Client: My target is a bacterial DUF5659 domain-containing protein: MAASSLETTDIFRGAFFMCMGGDLADIRFRTNGKQIATFSFTGEDLQKHDLAYRNGRALVNPLQFREALNHLRDILFERLRKQQSQRNEMRYDRKRKDKRHQAYSRY
My starting nanobody, numbered sequentially, is: QVQLQESGGGLVQPGGSLRLSCAASGFTFNIWMMRWYRQAPGEEREFVAFILWRLGSSNYADSVKGRFTISRDNGKNTLYLQMNSLKPEDTAVYFCVADDKSGNKSWGQGTQVTVSS

A model of the two together, with the target as the first chain:
């Protein structure tokens, strides 16, 4: 009943999920000395596909897989650029608010 | 972006057939995957089938396997759903959805399918 979700930092596993109709729900980033992306997927039979992948029993058209991998990489790259721009904007906003930290009294 | 318009819905007897179409326009060269969903009154939207646009790999929800066939015509930028052996349980508004290569989704407005005696 509930939509299943799976997370992975393995872009190849993610590309496989996309070939199987998986829906990329989110990409999250964290830094452990390197920028690490975590892909969150939802979809029908996602756990079944994941098991097949982990057990080495997954089957996929190689051209389709290559296209899925390129597609996921392109999304990742775009999200990375967007994340960096948003962080830069937040830093600028914080600095501007700090320099205007005198408030007009009543407000 | 991609604009979608469904057609082909209607009233049909149990056991009958309908073919739904979804015409895609706009930036259609960027389509990654297309899907059909359906929604009956008072229910959540339900996955029906998907097709990966370039090479045509597809799959179905268990409830429609063997009865429904998803296909596409890349030259006409049109998605199809051939629905055979229709049952009252298939009554719903059917939506097409396009996922593009930038991760954006576009939804059609839906077409009503009613299976009734």
């Amino acid at each position: 009943m509930a939509a299943s979700s799976l997370e992975t930092t393995d872009i190849f596993r993610g590309a496989f999920f996309m070939c199987m109709g998986g829906d990329l729900a989110d990409i999250r980033f964290r830094t452990n000395g390197k920028q690490i992306a975590t892909f969150s997927f939802t979809g029908e039979d996602l756990q079944k596909h994941d098991l097949a992948y982990r057990n080495g029993r997954a089957l996929v058209n190689p051209l389709q897989f290559r296209e899925a991998l390129n597609h996921l990489r392109d999304i990742l790259f775009e999200r990375l650029r967007k994340q960096q721009s948003q962080r830069n904007e937040m830093r600028y906003d914080r600095k501007r608010k700090d320099k205007r930290h005198q408030a007009y009294s009543r407000y | 972006q991609v604009q979608l318009q469904e057609s082909g819905g209607g009233l049909v007897q149990p056991g009958g057939s309908l073919r739904l179409s979804c015409a895609a326009s706009g930036f259609t060269f960027n389509i990654w995957m297309m899907r059909w969903y359906r929604q009956a009154p008072g229910e959540e939207r339900e996955f029906v089938a998907f097709i990966l646009w370039r090479l045509g790999s597809s799959n179905y929800a268990d409830s429609v396997k063997g009865r429904f066939t998803i296909s596409r015509d890349n030259g006409k930028n049109t998605l199809y759903l051939q629905m055979n052996s229709l049952k009252p349980e298939d009554t719903a508004v059917y939506f097409c959805v396009a996922d593009d290569k930038s991760g954006n989704k576009s939804w059609g407005q839906g077409t009503q399918v009613t299976v009734s005696s």

Consultant: Every structure and verdict here comes from computation, with no affinity measured.

Client: Will R to M at position 35 and L to I at position 52 let the binder engage the target more strongly?

Consultant: No, far less strongly, by prediction. In the starting design, CDR1's R35 grazes target G21 and D23, while CDR2's L52 rests against target C19 and Q64. The variant has no reliable pose, so either the lost charge or the altered branching could be responsible.

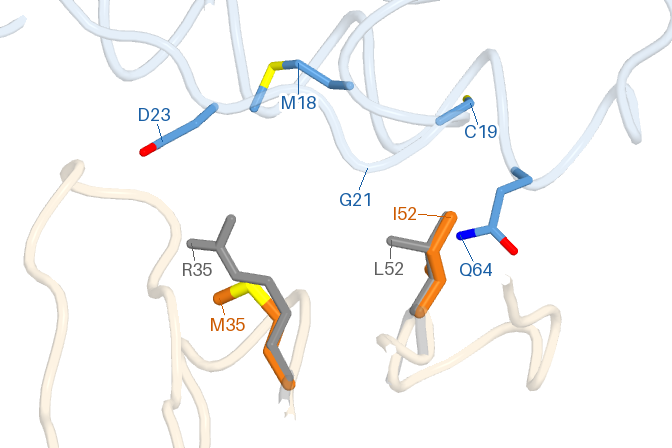
Positions 35 (R to M) and 52 (L to I) are overlaid on the earlier pose, with old side chains gray, new ones orange, and target residues, including C19, D23 and Q64, blue. The close-ups each come from a single predicted structure, whose polar contacts are dashed; a bond that most other predictions lack is treated as absent in the text.

Client: Does the variant with R to D at position 54 and K to R at position 105 lose affinity?

Consultant: No, it gains substantial predicted affinity and becomes the working design. Position 54 gives up its salt bridge to target E67, while R105 in CDR3 keeps the one to target D23. The pose shifts: binder W32 gains a hydrogen bond to target H71, and binder R35 to the backbone of target G21 and G22. Those bonds may outweigh the packing lost by binder M33, F47 and F50.

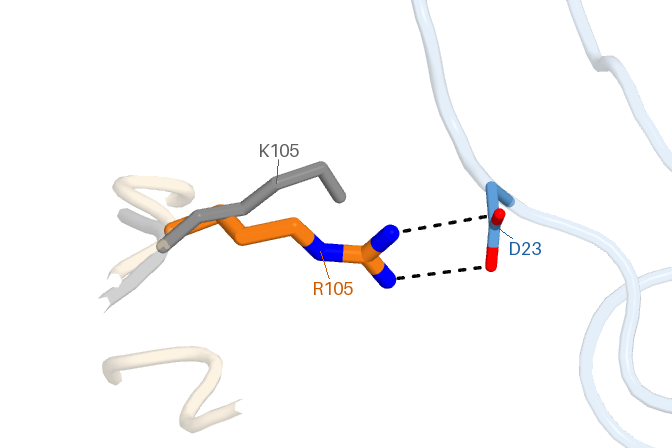
K to R at position 105 is shown with target D23.

Client: Tag W to I at position 32 with K to P at position 101: better, worse or tie?

Consultant: Much worse in the prediction, with no dependable pose. W32 lies against target M18, E67, A68 and H71, and isoleucine lacks both its broad ring and its hydrogen-bond donor. K101 only brushes target H71 and I75, but proline could distort CDR3.

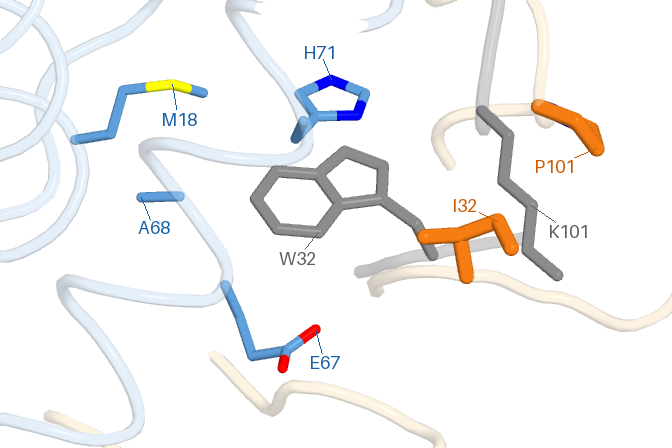
Positions 32 (W to I) and 101 (K to P) are overlaid on the earlier pose near target M18, E67, A68 and H71.

Client: Take S to D at position 58, S to L at 102, G to P at 103 and R to S at 105. Does binding drop?

Consultant: Yes, predicted binding drops steeply, and the placement becomes uncertain. S58's backbone bonds to target Q64, while S102 and G103 skim target I75. Serine cannot replace R105's salt bridge, though that is just one of four suspects.

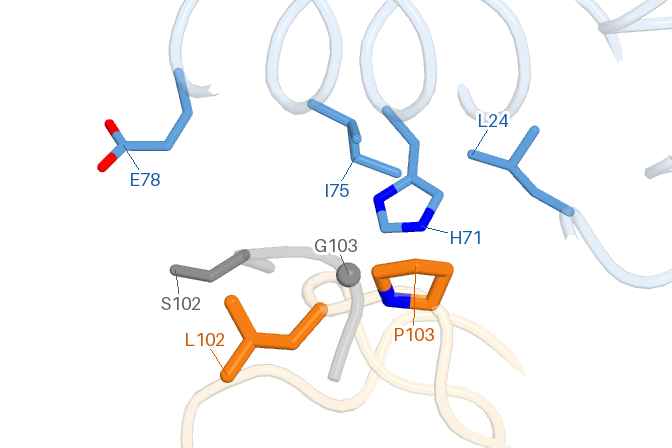
Positions 102 (S to L) and 103 (G to P) appear with target H71, I75 and E78.

Client: Briefly: F to T at position 50 with R to Y at position 105, and binding?

Consultant: Predicted to impair it severely, leaving no trustworthy pose. F50 in CDR2 sits against target C19 and Q64, and threonine offers much less surface. Tyrosine also removes the charge facing target D23.

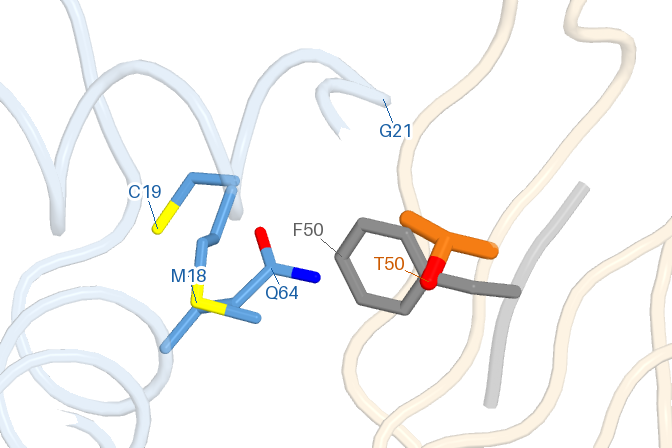
F to T at position 50 is shown with target C19 and Q64.

Client: What is the expected effect of L to I at position 55, S to A at 57, K to H at 101 and R to H at 105?

Consultant: Expected to diminish binding greatly, with no settled pose. L55 contacts target L63 and E67, and S57 hydrogen-bonds to target Q64. Alanine lacks that hydroxyl, and mostly neutral histidines replace two positive charges in CDR3.

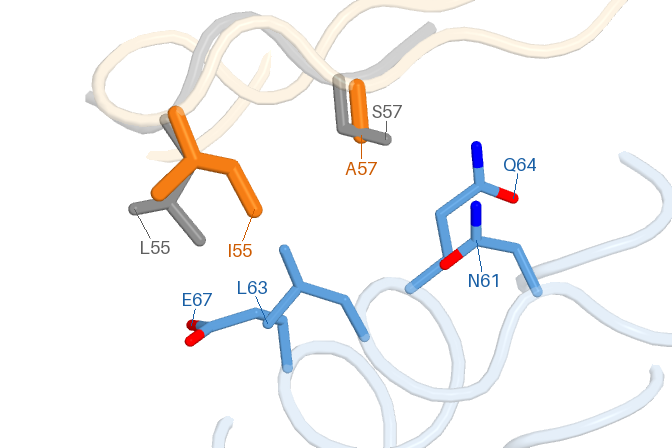
Positions 55 (L to I) and 57 (S to A) appear with target L63, Q64 and E67.

Client: Will S to A at position 57 and R to F at position 105 strengthen engagement?

Consultant: No, modelled engagement is far weaker and the pose unreliable. The new side chains can make neither the hydrogen bond to target Q64 nor the salt bridge to target D23. At least one probably matters.

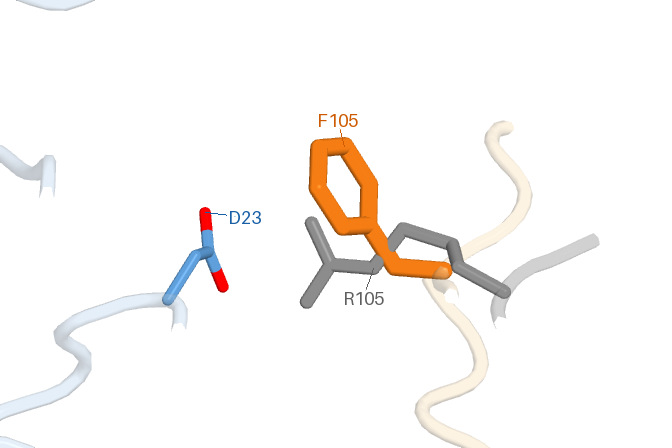
R to F at position 105 is shown with target D23.

Client: Does L to D at position 55 with K to R at position 101 lose affinity?

Consultant: Yes, much predicted affinity is lost, and no convincing pose emerges. Aspartate would put a negative charge beside target L63 and acidic E67, a plausible mismatch. Arginine keeps the charge at 101 but cannot be cleared of blame.

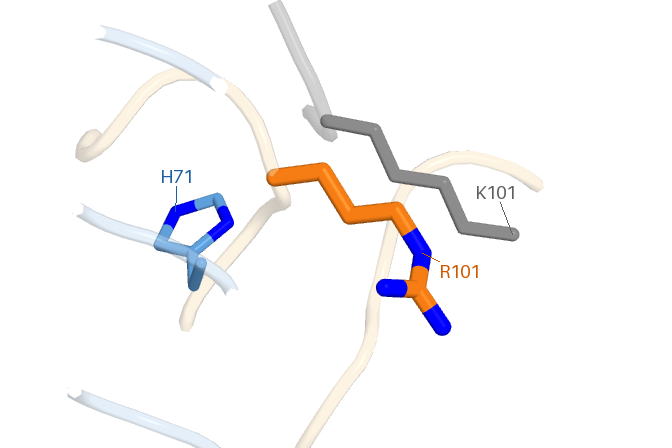
K to R at position 101 is shown with target H71.

Client: Better, worse or tie for L to R at position 55 and S to R at position 58?

Consultant: Far worse, as modelled, without a credible pose. Arginine at 55 could in principle pair with target E67, but two long, charged side chains may crowd CDR2 against target L63 and Q64.

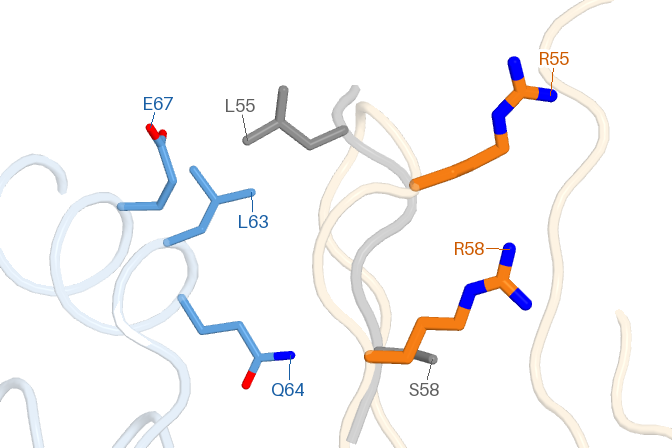
Positions 55 (L to R) and 58 (S to R) are overlaid on the earlier pose near target L63, Q64 and E67.

Client: With R to K at position 35 and L to F at position 55, does binding drop?

Consultant: No, predicted binding climbs, and this becomes the working design. K35 keeps the salt bridge to target D23 but loses arginine's bonds to the target backbone. F55 covers target L63 and E67 as leucine does, and binder D99 comes unfavorably close to target D23. These contacts don't explain the gain.

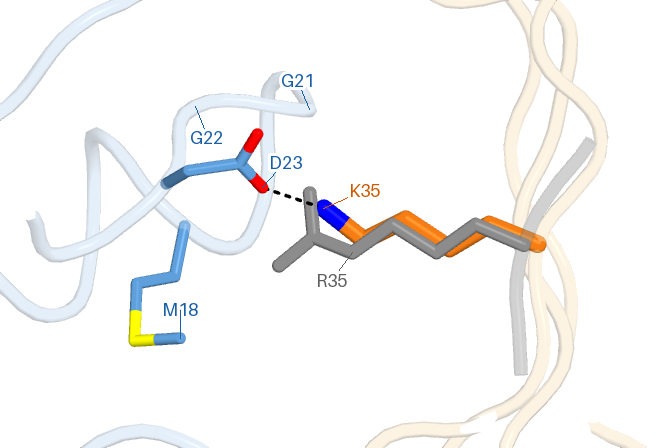
R to K at position 35 is shown with target G21, G22 and D23.

Client: Briefly: K to D at position 101 with R to I at position 105?

Consultant: Predicted to impair binding badly, with no secure placement. One mutation reverses a charge near target H71, and the other removes a salt bridge to target D23. A more negative CDR3 may suit that aspartate poorly.

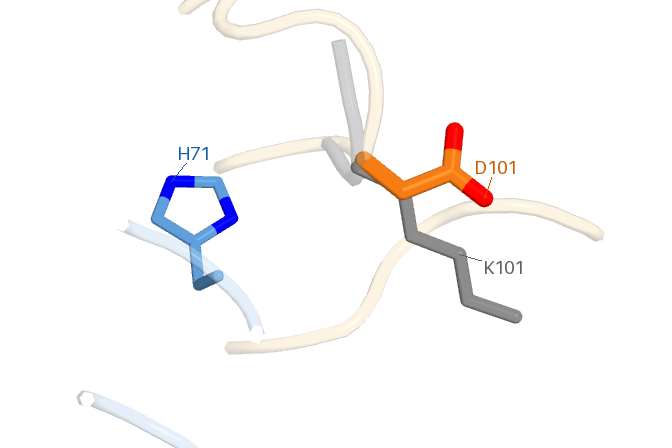
K to D at position 101 is overlaid on the earlier pose near target H71.

Client: What should I expect from F to N at position 50 and G to P at position 103?

Consultant: Expect diminished binding. N50 swaps ring packing for hydrogen bonds to target Q64 and the backbone of target C19, while P103 settles against target I75. However, binder S57 and S58 lose their bonds to Q64, and binder W32 leaves target E67. The new contacts apparently fail to compensate.

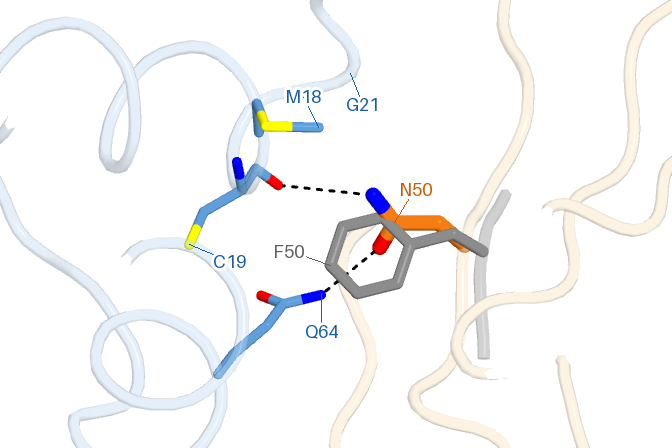
F to N at position 50 is shown with target C19 and Q64.

Client: Will K to R at position 35, S to T at 58, K to R at 101 and R to K at 105 give stronger engagement?

Consultant: No, much weaker in the prediction, although each mutation is conservative. Both salt bridges to target D23 survive, and R101 makes only glancing contacts. But T58 loses the backbone bond to target Q64, and framework Y37 loses its bond to D23. Those losses may contribute.

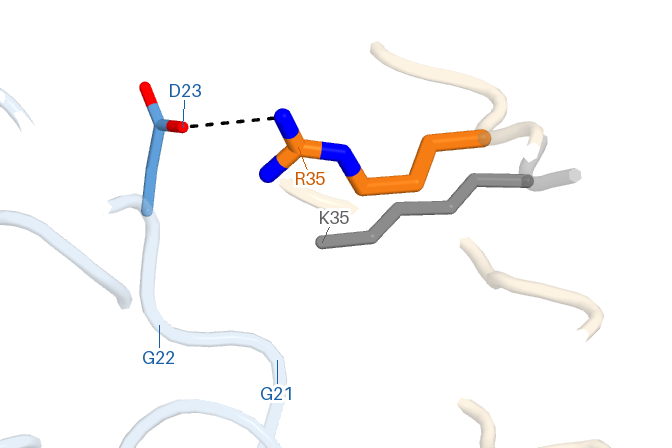
K to R at position 35 is shown with target G21, G22 and D23.

Client: Is affinity lost with W to Y at position 32, F to W at 50, F to Y at 55 and D to F at 100?

Consultant: Yes, the predicted loss is large, and the pose is unresolved. Three aromatic contacts change shape, and a ring replaces D100, which skims target H71. Being aromatic may not be enough where fit matters.

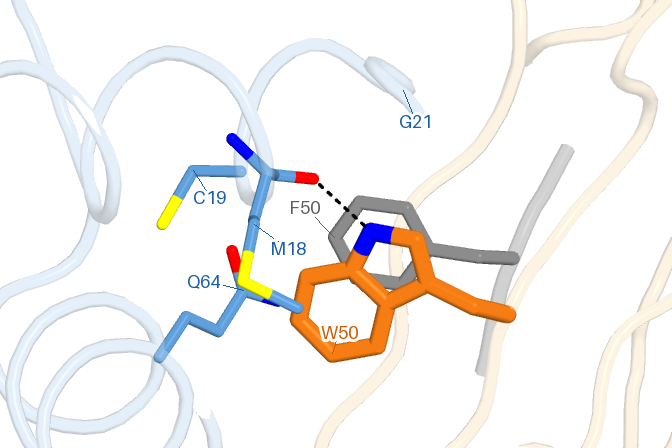
F to W at position 50 is shown with target C19 and Q64.

Client: Please tag F to S at position 29, F to A at 55, D to L at 99 and S to H at 102.

Consultant: Better by prediction, so it becomes the working design. H102 packs against and hydrogen-bonds to target E78, which S102 does not reach. L99 removes a negative charge beside target D23. Either could help, offsetting A55's reduced packing and the lost salt bridge between binder D62 and target K48. Position 29 has no lasting contact before or after.

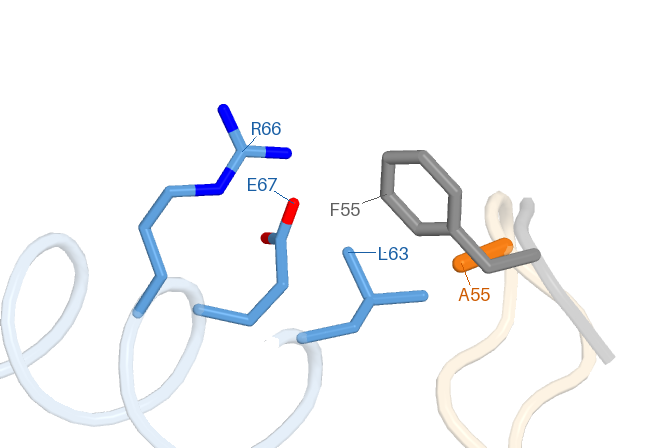
F to A at position 55 is shown with target L63 and E67.

Client: Does binding drop with D to G at position 54 and R to K at position 105?

Consultant: No, predicted binding holds steady, and the working design stays. Neither residue at 54 keeps a target contact. R105 now only grazes target D23, whereas K105 forms a salt bridge, without a net benefit.

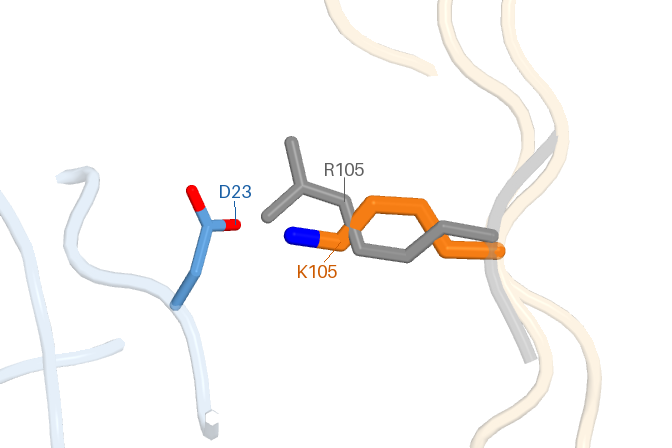
R to K at position 105 is shown with target D23.

Client: Briefly: W to Y at position 32 with S to R at position 58?

Consultant: Predicted to impair binding heavily, in a different pose. Position 32 moves from target M18, A68 and H71 to target L63 and Q64. Position 58 leaves Q64 for a salt bridge with target D23. Even with new contacts, this arrangement seems a poorer fit.

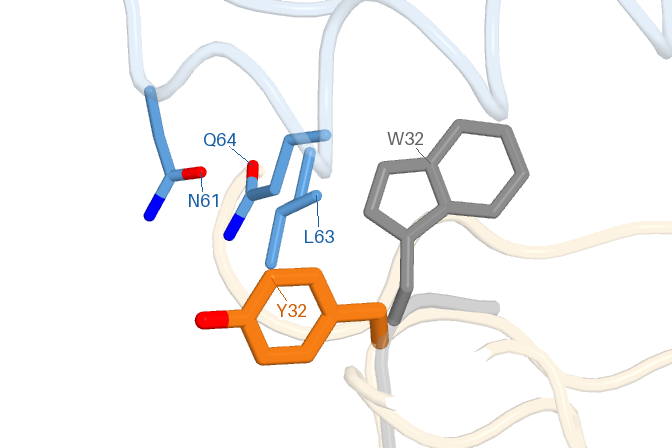
W to Y at position 32 appears near target L63 and Q64, with the old binder overlaid on the new pose.

Client: What is the expected effect of F to V at position 50 and S to L at position 57?

Consultant: Expected to diminish binding sharply, with no reliable pose. Both positions meet target Q64. Valine shrinks the packing surface, and leucine's side chain cannot hydrogen-bond, so that glutamine may lose support twice over.

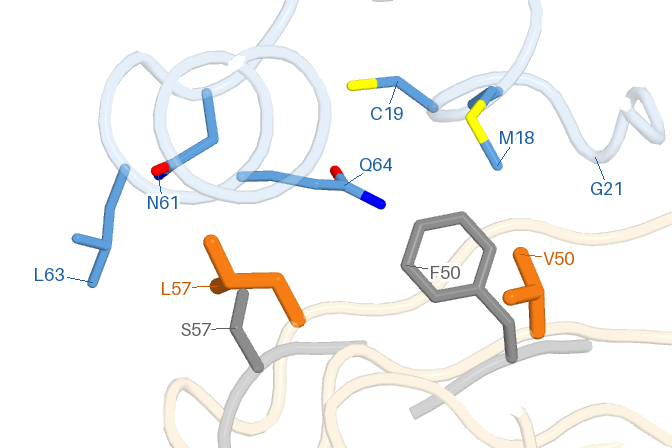
Positions 50 (F to V) and 57 (S to L) appear with target C19 and Q64.

Client: Will W to S at position 32, F to L at 50, S to L at 58 and N to R at 59 strengthen engagement?

Consultant: No, it is predicted to be far weaker, with no clear placement. Two packing rings disappear, while larger side chains replace S58 at target Q64 and N59, which bonds to target C19's backbone. Any of these could contribute.

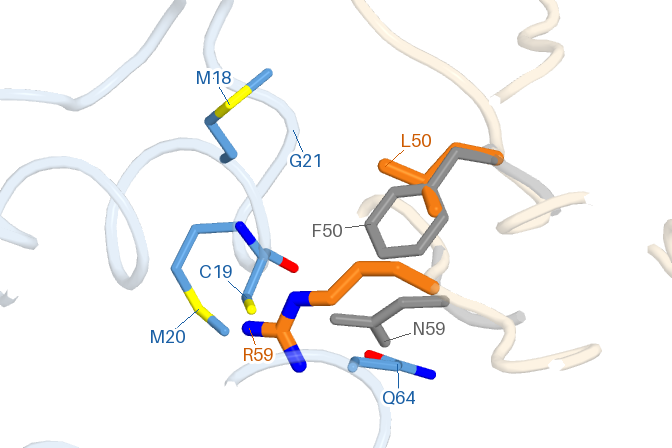
Positions 50 (F to L) and 59 (N to R) are overlaid on the earlier pose near target C19 and Q64.

Client: Which design comes out best?

Consultant: The working design, with a confidently modelled interface and far better predicted binding than the start. It carries S29, K35, D54, A55, L99, H102 and R105: QVQLQESGGGLVQPGGSLRLSCAASGFTSNIWMMKWYRQAPGEEREFVAFILWDAGSSNYADSVKGRFTISRDNGKNTLYLQMNSLKPEDTAVYFCVALDKHGNRSWGQGTQVTVSS

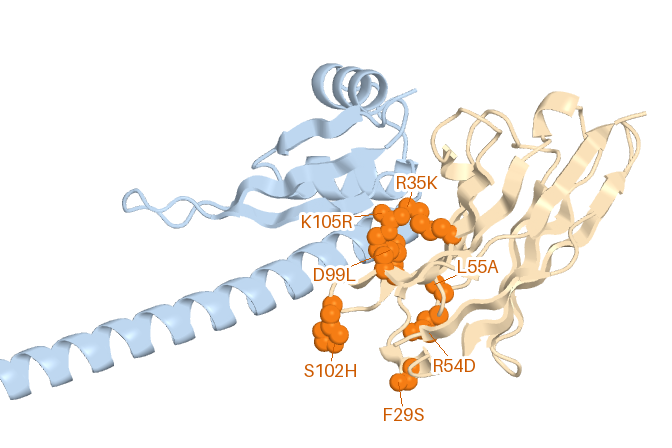
The final complex shows the target in pale blue and the binder in pale orange, with side chains that differ from the start as orange spheres.

Client: What does this target want from a binder?

Consultant: The predictions favor tryptophan at 32 against target M18, A68 and H71, and phenylalanine at 50 against target C19 and Q64. Every variant replacing either fares worse, though mutations always come in groups, so individual effects are inferred.

In CDR2, they favor keeping L52 against target Q64 and E67, small serines at 57 and 58 bonding to Q64, and N59 bonding to C19's backbone. Around target D23, they favor a positive residue at 35, Y37's hydrogen bond, lysine or arginine at 105, and possibly no acid at 99. Histidine at 102 adds a contact with target E78, while the framework's E44 and F47 meet target A2 and G21, respectively.

Position 54 needs no target contact, and 55 accepts leucine, phenylalanine or alanine. The predictions argue against charge at 55, bulk at 57 or 58, and giving up either central aromatic ring.